Client: The target is a STAS/SEC14 domain-containing protein from Cytophagales: MKKFTLHADKYLEAIYDERLNLVELYWKEATKEMTEAEYRMIVTDIVDLMNRKYQEGVWSSPNWLLDNRDFRFVMSPKLQEWQAKYVFTKTTKTVTQKCAVVMSADFITQFTIEQTFEEHQFTHFRTKYFTDLQQANEWLQE

The starting minibinder is: HRTKKEKKEFMDMILKEFPILLEKSYLENDEEARKEARKEFKKVMEEMPDYTEEEVQEFKKKMNKIYEKAIEKIKERNRRKKN

The two are predicted to dock like this:
């Protein structure tokens, strides 16, 4: 079973693990300097690629690991709304997917993420927050 | 519009209340505390543009210290549960 690099730059390493049917996002500290336009572009590229592979029948609807320990980008309310709408438009609603979030070390960053997920009612995602990457991976494999 | 004194009082109130709300929300899974924490966080984010950069950075530093303590308590509880 293969791992595929979905995106790799100074802000993010994103991997699809075919064996686990898992998208892994490893966010980096450079995100403290990331613009909203850069964030929007990265999210669009990943979501569009995953949706395209799903529509082609090559990949299944995946679970998600968000390693936000070094994530420092704080989204505006408008960007939060855009992301929620864009992800909802581009994902299937018939399969419940797990989303494991390893919590950011920055309070404002973390609470903004939690507010985004809770206010936009991502009902097809079952989201849990972890302080430890190993625990997140264990939960994703249950 | 808040005066300088009222701005300080608001931030001081948040710093006093938030540790309690975070512990209840994360450690006790207290839904009412979680709702209150989200409401207070929204107020903080709405008010933050009215503060100077220096005031914001000092608040963030203090909040991150409180947050780190809450995270350590969660990690300790999780270690105990594995046994």
């Amino acid at each position: 079973m293969k791992k595929f690099t979905l995106h790799a730059d100074k802000y993010l390493e994103a991997i699809y693990d075919e064996r686990l049917n898992l998208v892994e996002l490893y966010w980096k500290e450079a995100t403290k300097e990331m613009t909203e336009a850069e964030y929007r572009m990265i999210v669009t590229d990943i979501v569009d690629l995953m949706n395209r592979k799903y529509q082609e029948g090559v990949w299944s609807s995946p679970n998600w690991l968000l390693d936000n320990r070094d994530f420092r980008f704080v989204m505006s309310p408008k960007l939060q709304e855009w992301q929620a709408k864009y992800v909802f438009t581009k994902t299937t609603k018939t399969v419940t997917q797990k989303c494991a979030v390893v919590m950011s070390a920055d309070f404002i960053t973390q609470f903004t993420i939690e507010q985004t997920f809770e206010e936009h009612q991502f009902t097809h995602f079952r989201t849990k927050y972890f302080t430890d990457l190993q625990q997140a991976n264990e939960w994703l494999q249950e | 519009h808040r005066t300088k004194k009222e701005k300080k009082e608001f931030m001081d109130m948040i710093l006093k209340e938030f540790p309690i709300l975070l512990e209840k929300s994360y450690l006790e899974n207290d839904e009412e505390a979680r709702k209150e924490a989200r409401k207070e966080f929204k107020k903080v984010m709405e008010e933050m543009p009215d503060y100077t950069e220096e005031e914001v950075q000092e608040f963030k530093k203090k909040m991150n210290k409180i947050y780190e303590k809450a995270i350590e308590k969660i990690k300790e509880r999780n270690r105990r549960k594995k046994n």

Consultant: All structures and binding changes here are computed predictions, not laboratory measurements.

Client: If we make p.Lys75Leu in the binder, do we lose affinity?

Consultant: Yes, predicted affinity falls sharply. Both lysine and leucine at this helix 3 position rest against target Thr131, so the contacts don't explain the loss.

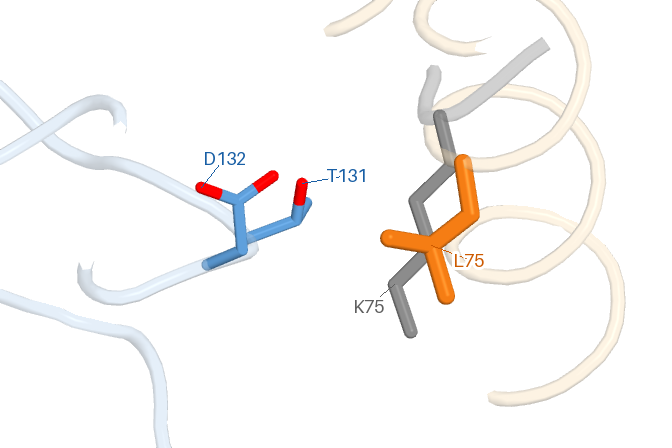
Binder replacement p.Lys75Leu, old side chain gray and new orange, with target Thr131 and Asp132 in blue. These views use one predicted model apiece and draw its polar contacts as dashes; some don't hold up in repeat predictions, and the text doesn't count them.

Client: Is p.Phe41Leu an improvement over the parent sequence?

Consultant: No, it's a predicted step backward. From helix 2, phenylalanine spans target Phe107, Ile108, Phe111, Thr112 and Gln115. Leucine reaches only the phenylalanines, and is probably too small to cover this largely hydrophobic patch.

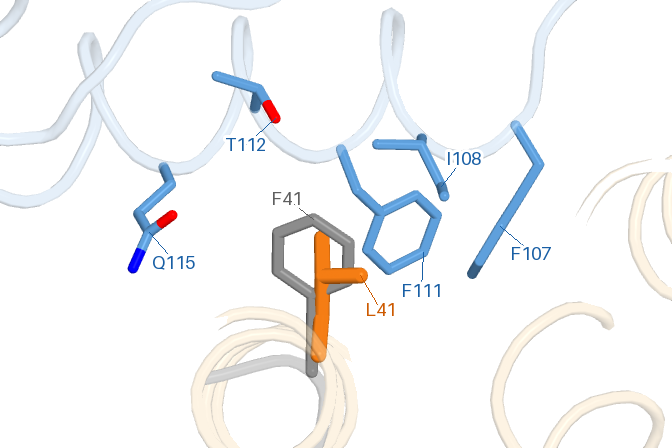
Replacement p.Phe41Leu with target Phe107, Ile108, Phe111, Thr112 and Gln115.

Client: Does p.Arg38Val favour or disfavour binding?

Consultant: It favours predicted binding and is carried forward. Arginine in helix 2 forms a salt bridge with target Glu118, whereas valine nestles against target Phe111, Glu114, Gln115 and Glu118. Binder Arg34 takes over the bridge and meets target Tyr129, so the design seems to gain packing without sacrificing charge pairing.

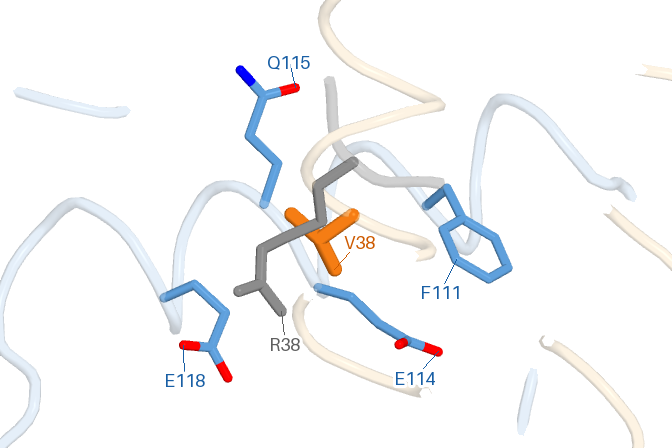
Replacement p.Arg38Val with target Phe111, Glu114, Gln115 and Glu118.

Client: Does p.Lys60Arg make this binder stickier?

Consultant: No, it's modelled as about equally sticky, so lysine stays. Arginine keeps the helix 3 contact with target Ile108 and adds a salt bridge to target Asp106, without evident benefit.

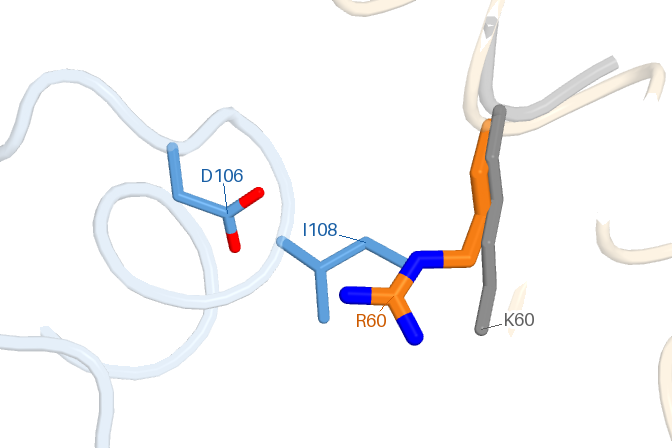
Replacement p.Lys60Arg with target Asp106 and Ile108.

Client: Does p.Asn78Gln reduce the binder's hold?

Consultant: Yes, the predicted hold is reduced. This helix 3 residue still touches target Gln135, but its hydrogen bond moves from there to target Thr131. The longer side chain may place its amide less favourably.

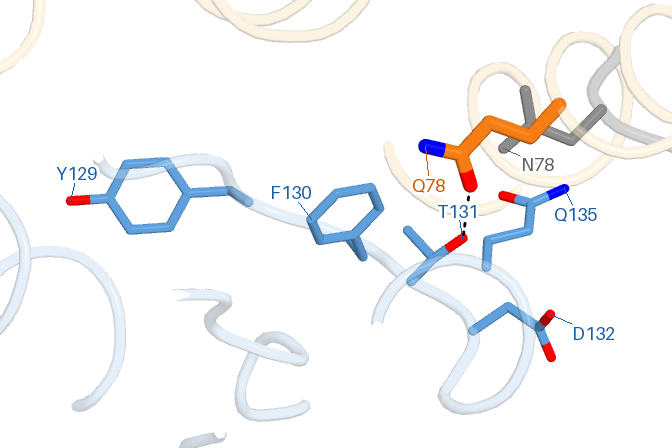
Replacement p.Asn78Gln with target Thr131, Asp132 and Gln135.

Client: Do we lose affinity with p.Phe18Tyr?

Consultant: Yes, computed affinity falls. Phenylalanine in helix 1 lies against target Phe107 and Phe111, and tyrosine keeps only Phe107. Binder Leu22 gains target Phe107, but binder Phe41 loses target Thr112. The added hydroxyl may unsettle this nonpolar cluster.

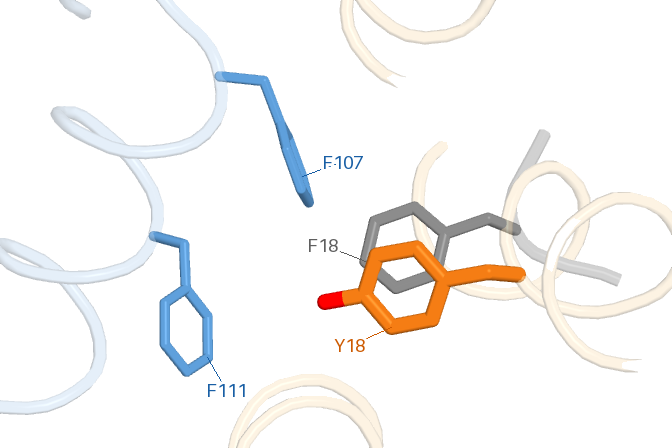
Replacement p.Phe18Tyr with target Phe107 and Phe111.

Client: Does the p.Asn64Trp trial improve on the parent sequence?

Consultant: No, it's predicted to be a large step backward. Asparagine in helix 3 hydrogen-bonds to the backbone of target Phe107. Tryptophan loses that bond and merely grazes target Ala105, Asp106 and Phe107, suggesting that bulk cannot replace a well-placed polar group.

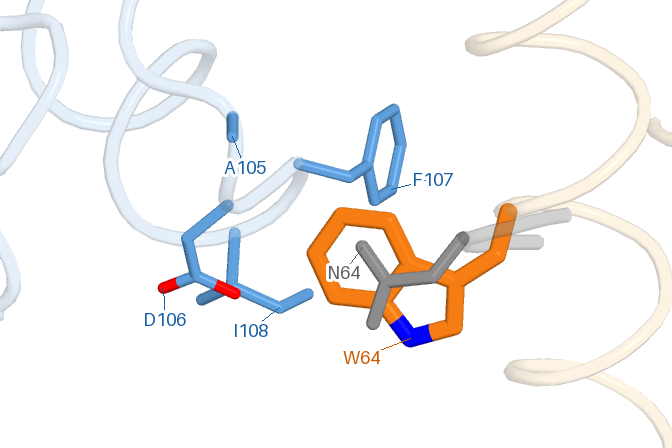
Replacement p.Asn64Trp with target Ala105, Asp106, Phe107 and Ile108.

Client: Is binding favoured or disfavoured by p.Phe41Trp?

Consultant: It's disfavoured in the prediction. Tryptophan keeps target Phe107, Ile108 and Phe111 but loses Thr112, and binder Arg34 loses its bridge to target Glu118. With smaller leucine also worse, phenylalanine appears to match the available space.

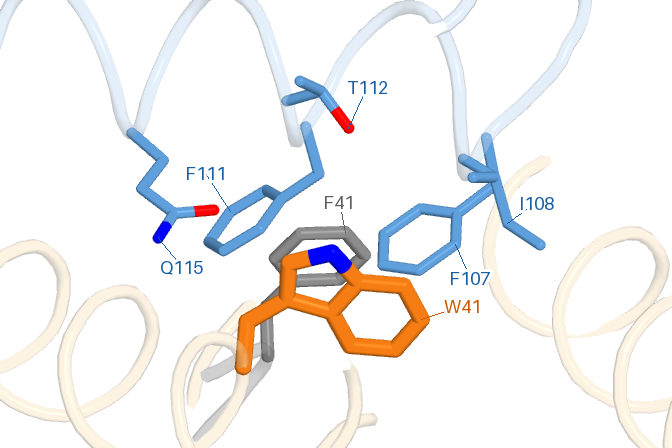
Replacement p.Phe41Trp with target Phe107, Ile108, Phe111 and Thr112.

Client: Is the binder stickier with p.Lys42Tyr?

Consultant: No, it's expected to be far less sticky. Lysine in helix 2 forms a salt bridge with target Glu119, while neutral tyrosine leans on target Gln115 instead. Losing the charge pair is the likely cost.

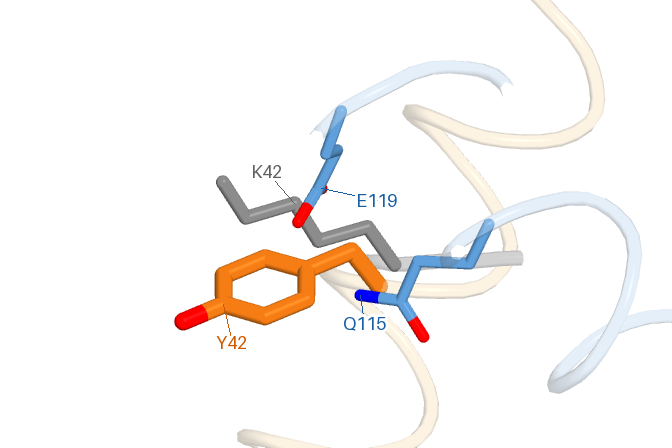
Replacement p.Lys42Tyr with target Gln115 and Glu119.

Client: Does p.Glu31Lys loosen the hold on the target?

Consultant: No, the modelled hold is about the same, and glutamate stays. The replacement removes a helix 2 negative charge near target Glu118, but lysine finds no lasting partner. Binder Arg34 also loses its Glu118 bridge and binder Val38 loses some packing, perhaps cancelling any relief from repulsion.

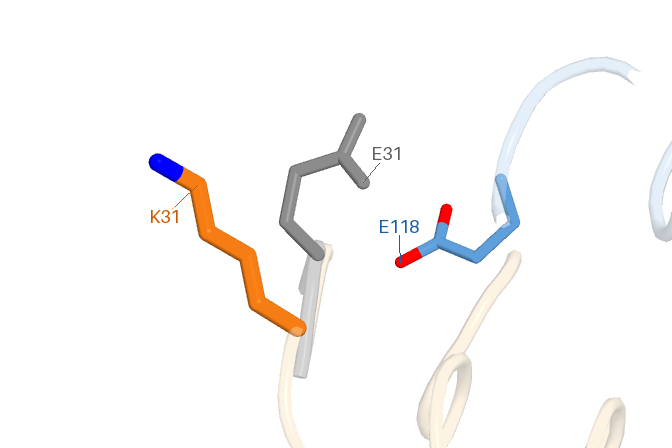
Replacement p.Glu31Lys with target Glu118.

Client: Is p.Ile74Gly an improvement for binding?

Consultant: Yes, a predicted improvement, and it joins the parent sequence. Isoleucine in helix 3 sits against target Thr131, which glycine only brushes. Binder Tyr67 trades target Met103 for Ser104 and Phe111, and binder Lys42 gains target Gln115, although binder Tyr26 loses its hydrogen bond to target Glu114. Removing bulk may let the binder settle better, despite glycine's usual cost in a helix.

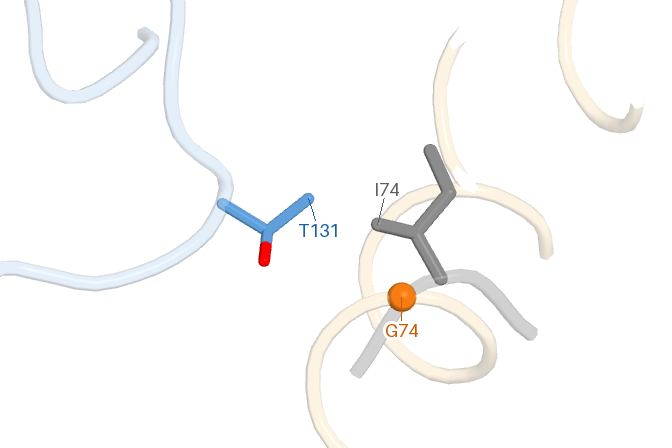
Replacement p.Ile74Gly with target Thr131.

Client: Does p.Ile71Leu work for or against binding?

Consultant: Neither, by prediction, so isoleucine stays. Leucine keeps the helix 3 contact with target Met103 and drops target Thr131, suggesting that the latter contact is dispensable here.

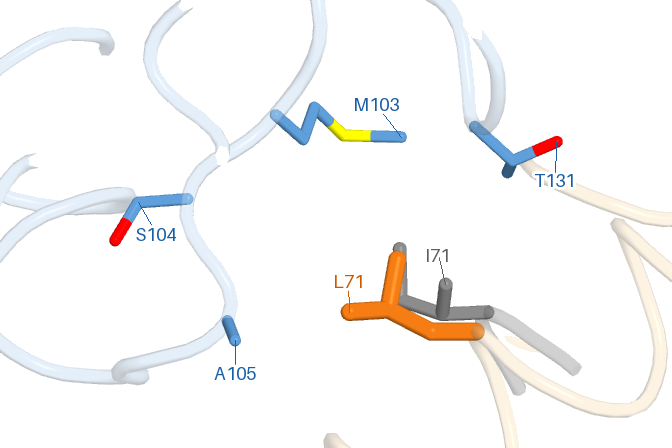
Replacement p.Ile71Leu with target Met103 and Thr131.

Client: Does p.Lys82Arg make it stickier?

Consultant: No, predicted stickiness is about equal, and lysine remains. At the end of helix 3, arginine still touches target Gln134 but exchanges a hydrogen bond with it for a salt bridge to target Asp132, apparently an even trade.

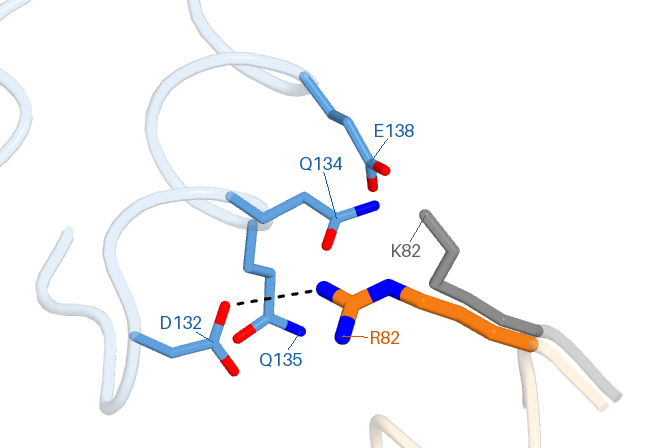
Replacement p.Lys82Arg with target Asp132 and Gln134.

Client: Does p.Ala70Ile weaken the binder's hold?

Consultant: Yes, the computed hold is weaker. Neither residue at this helix 3 position makes sustained contact with the target, so the effect is probably indirect. Binder Tyr67 loses target Phe111 while binder Tyr26 and Val38 gain contacts, which leaves the cause unclear.

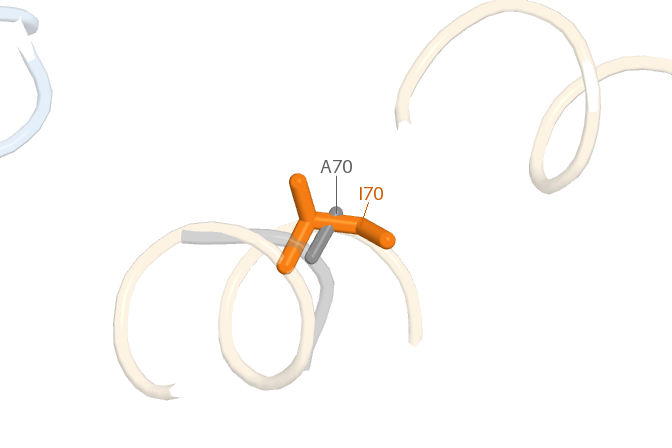
Replacement p.Ala70Ile, with no target residue near enough to draw.

Client: If we make p.Met63Val, does affinity drop?

Consultant: Yes, predicted affinity drops steeply. Both side chains reach target Phe107 from helix 3, but binder Val38 loses target Phe111 and binder Phe41 loses target Thr112. Short, branched valine may support the surrounding hydrophobic cluster less well than flexible methionine.

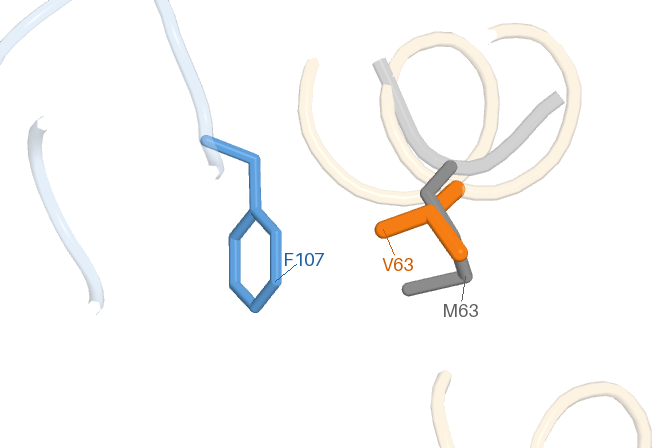
Replacement p.Met63Val with target Phe107.

Client: Does p.Gly74Met improve on the parent sequence?

Consultant: No, it's a large predicted step backward. Methionine adds packing against target Met103 and Thr131, but binder Arg34 loses target Tyr129 and its bridges to target Glu114 and Glu118. As with isoleucine, bulk here may compromise the fit elsewhere.

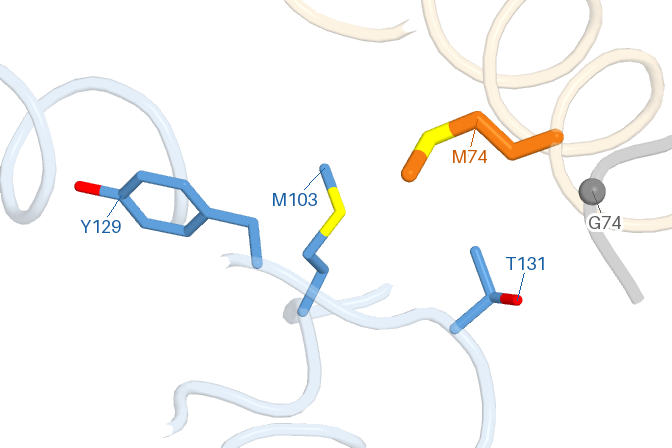
Replacement p.Gly74Met with target Met103, Tyr129 and Thr131.

Client: Which design is best overall?

Consultant: The p.Arg38Val/p.Ile74Gly design, which has a confidently modelled interface and is predicted to bind far better than the start: HRTKKEKKEFMDMILKEFPILLEKSYLENDEEARKEAVKEFKKVMEEMPDYTEEEVQEFKKKMNKIYEKAIEKGKERNRRKKN

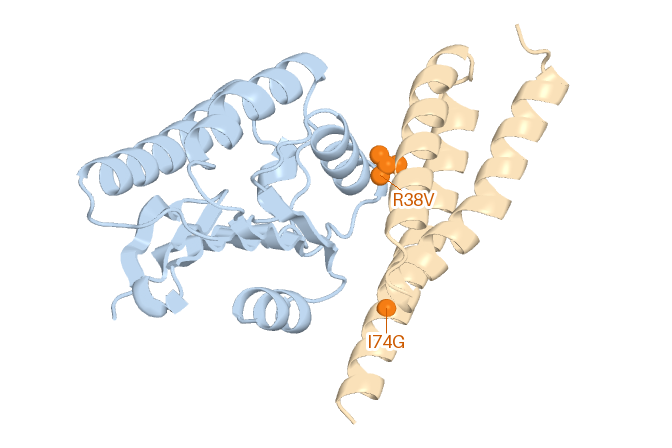
The whole final complex, target pale blue and binder pale orange, with p.Arg38Val/p.Ile74Gly as orange spheres.

Client: What does this target want from a binder?

Consultant: The predictions favour closely fitted hydrophobic side chains around target Phe107, Ile108 and Phe111: phenylalanine at binder positions 18 and 41, methionine at 63 and compact valine at 38. Binder Tyr67 also lies across this area and the adjoining loop, though no trial tests it.

Around that core, they favour binder Arg34 and Lys42 facing target Glu114, Glu118 and Glu119, short hydrogen-bonding asparagines at binder positions 64 and 78, and lysine at 75. They favour keeping binder positions 70 and 74 small, and argue against resizing the core aromatics or putting large rings at 42 or 64. An added contact need not improve predicted binding, so judge each replacement by its effect on the whole interface.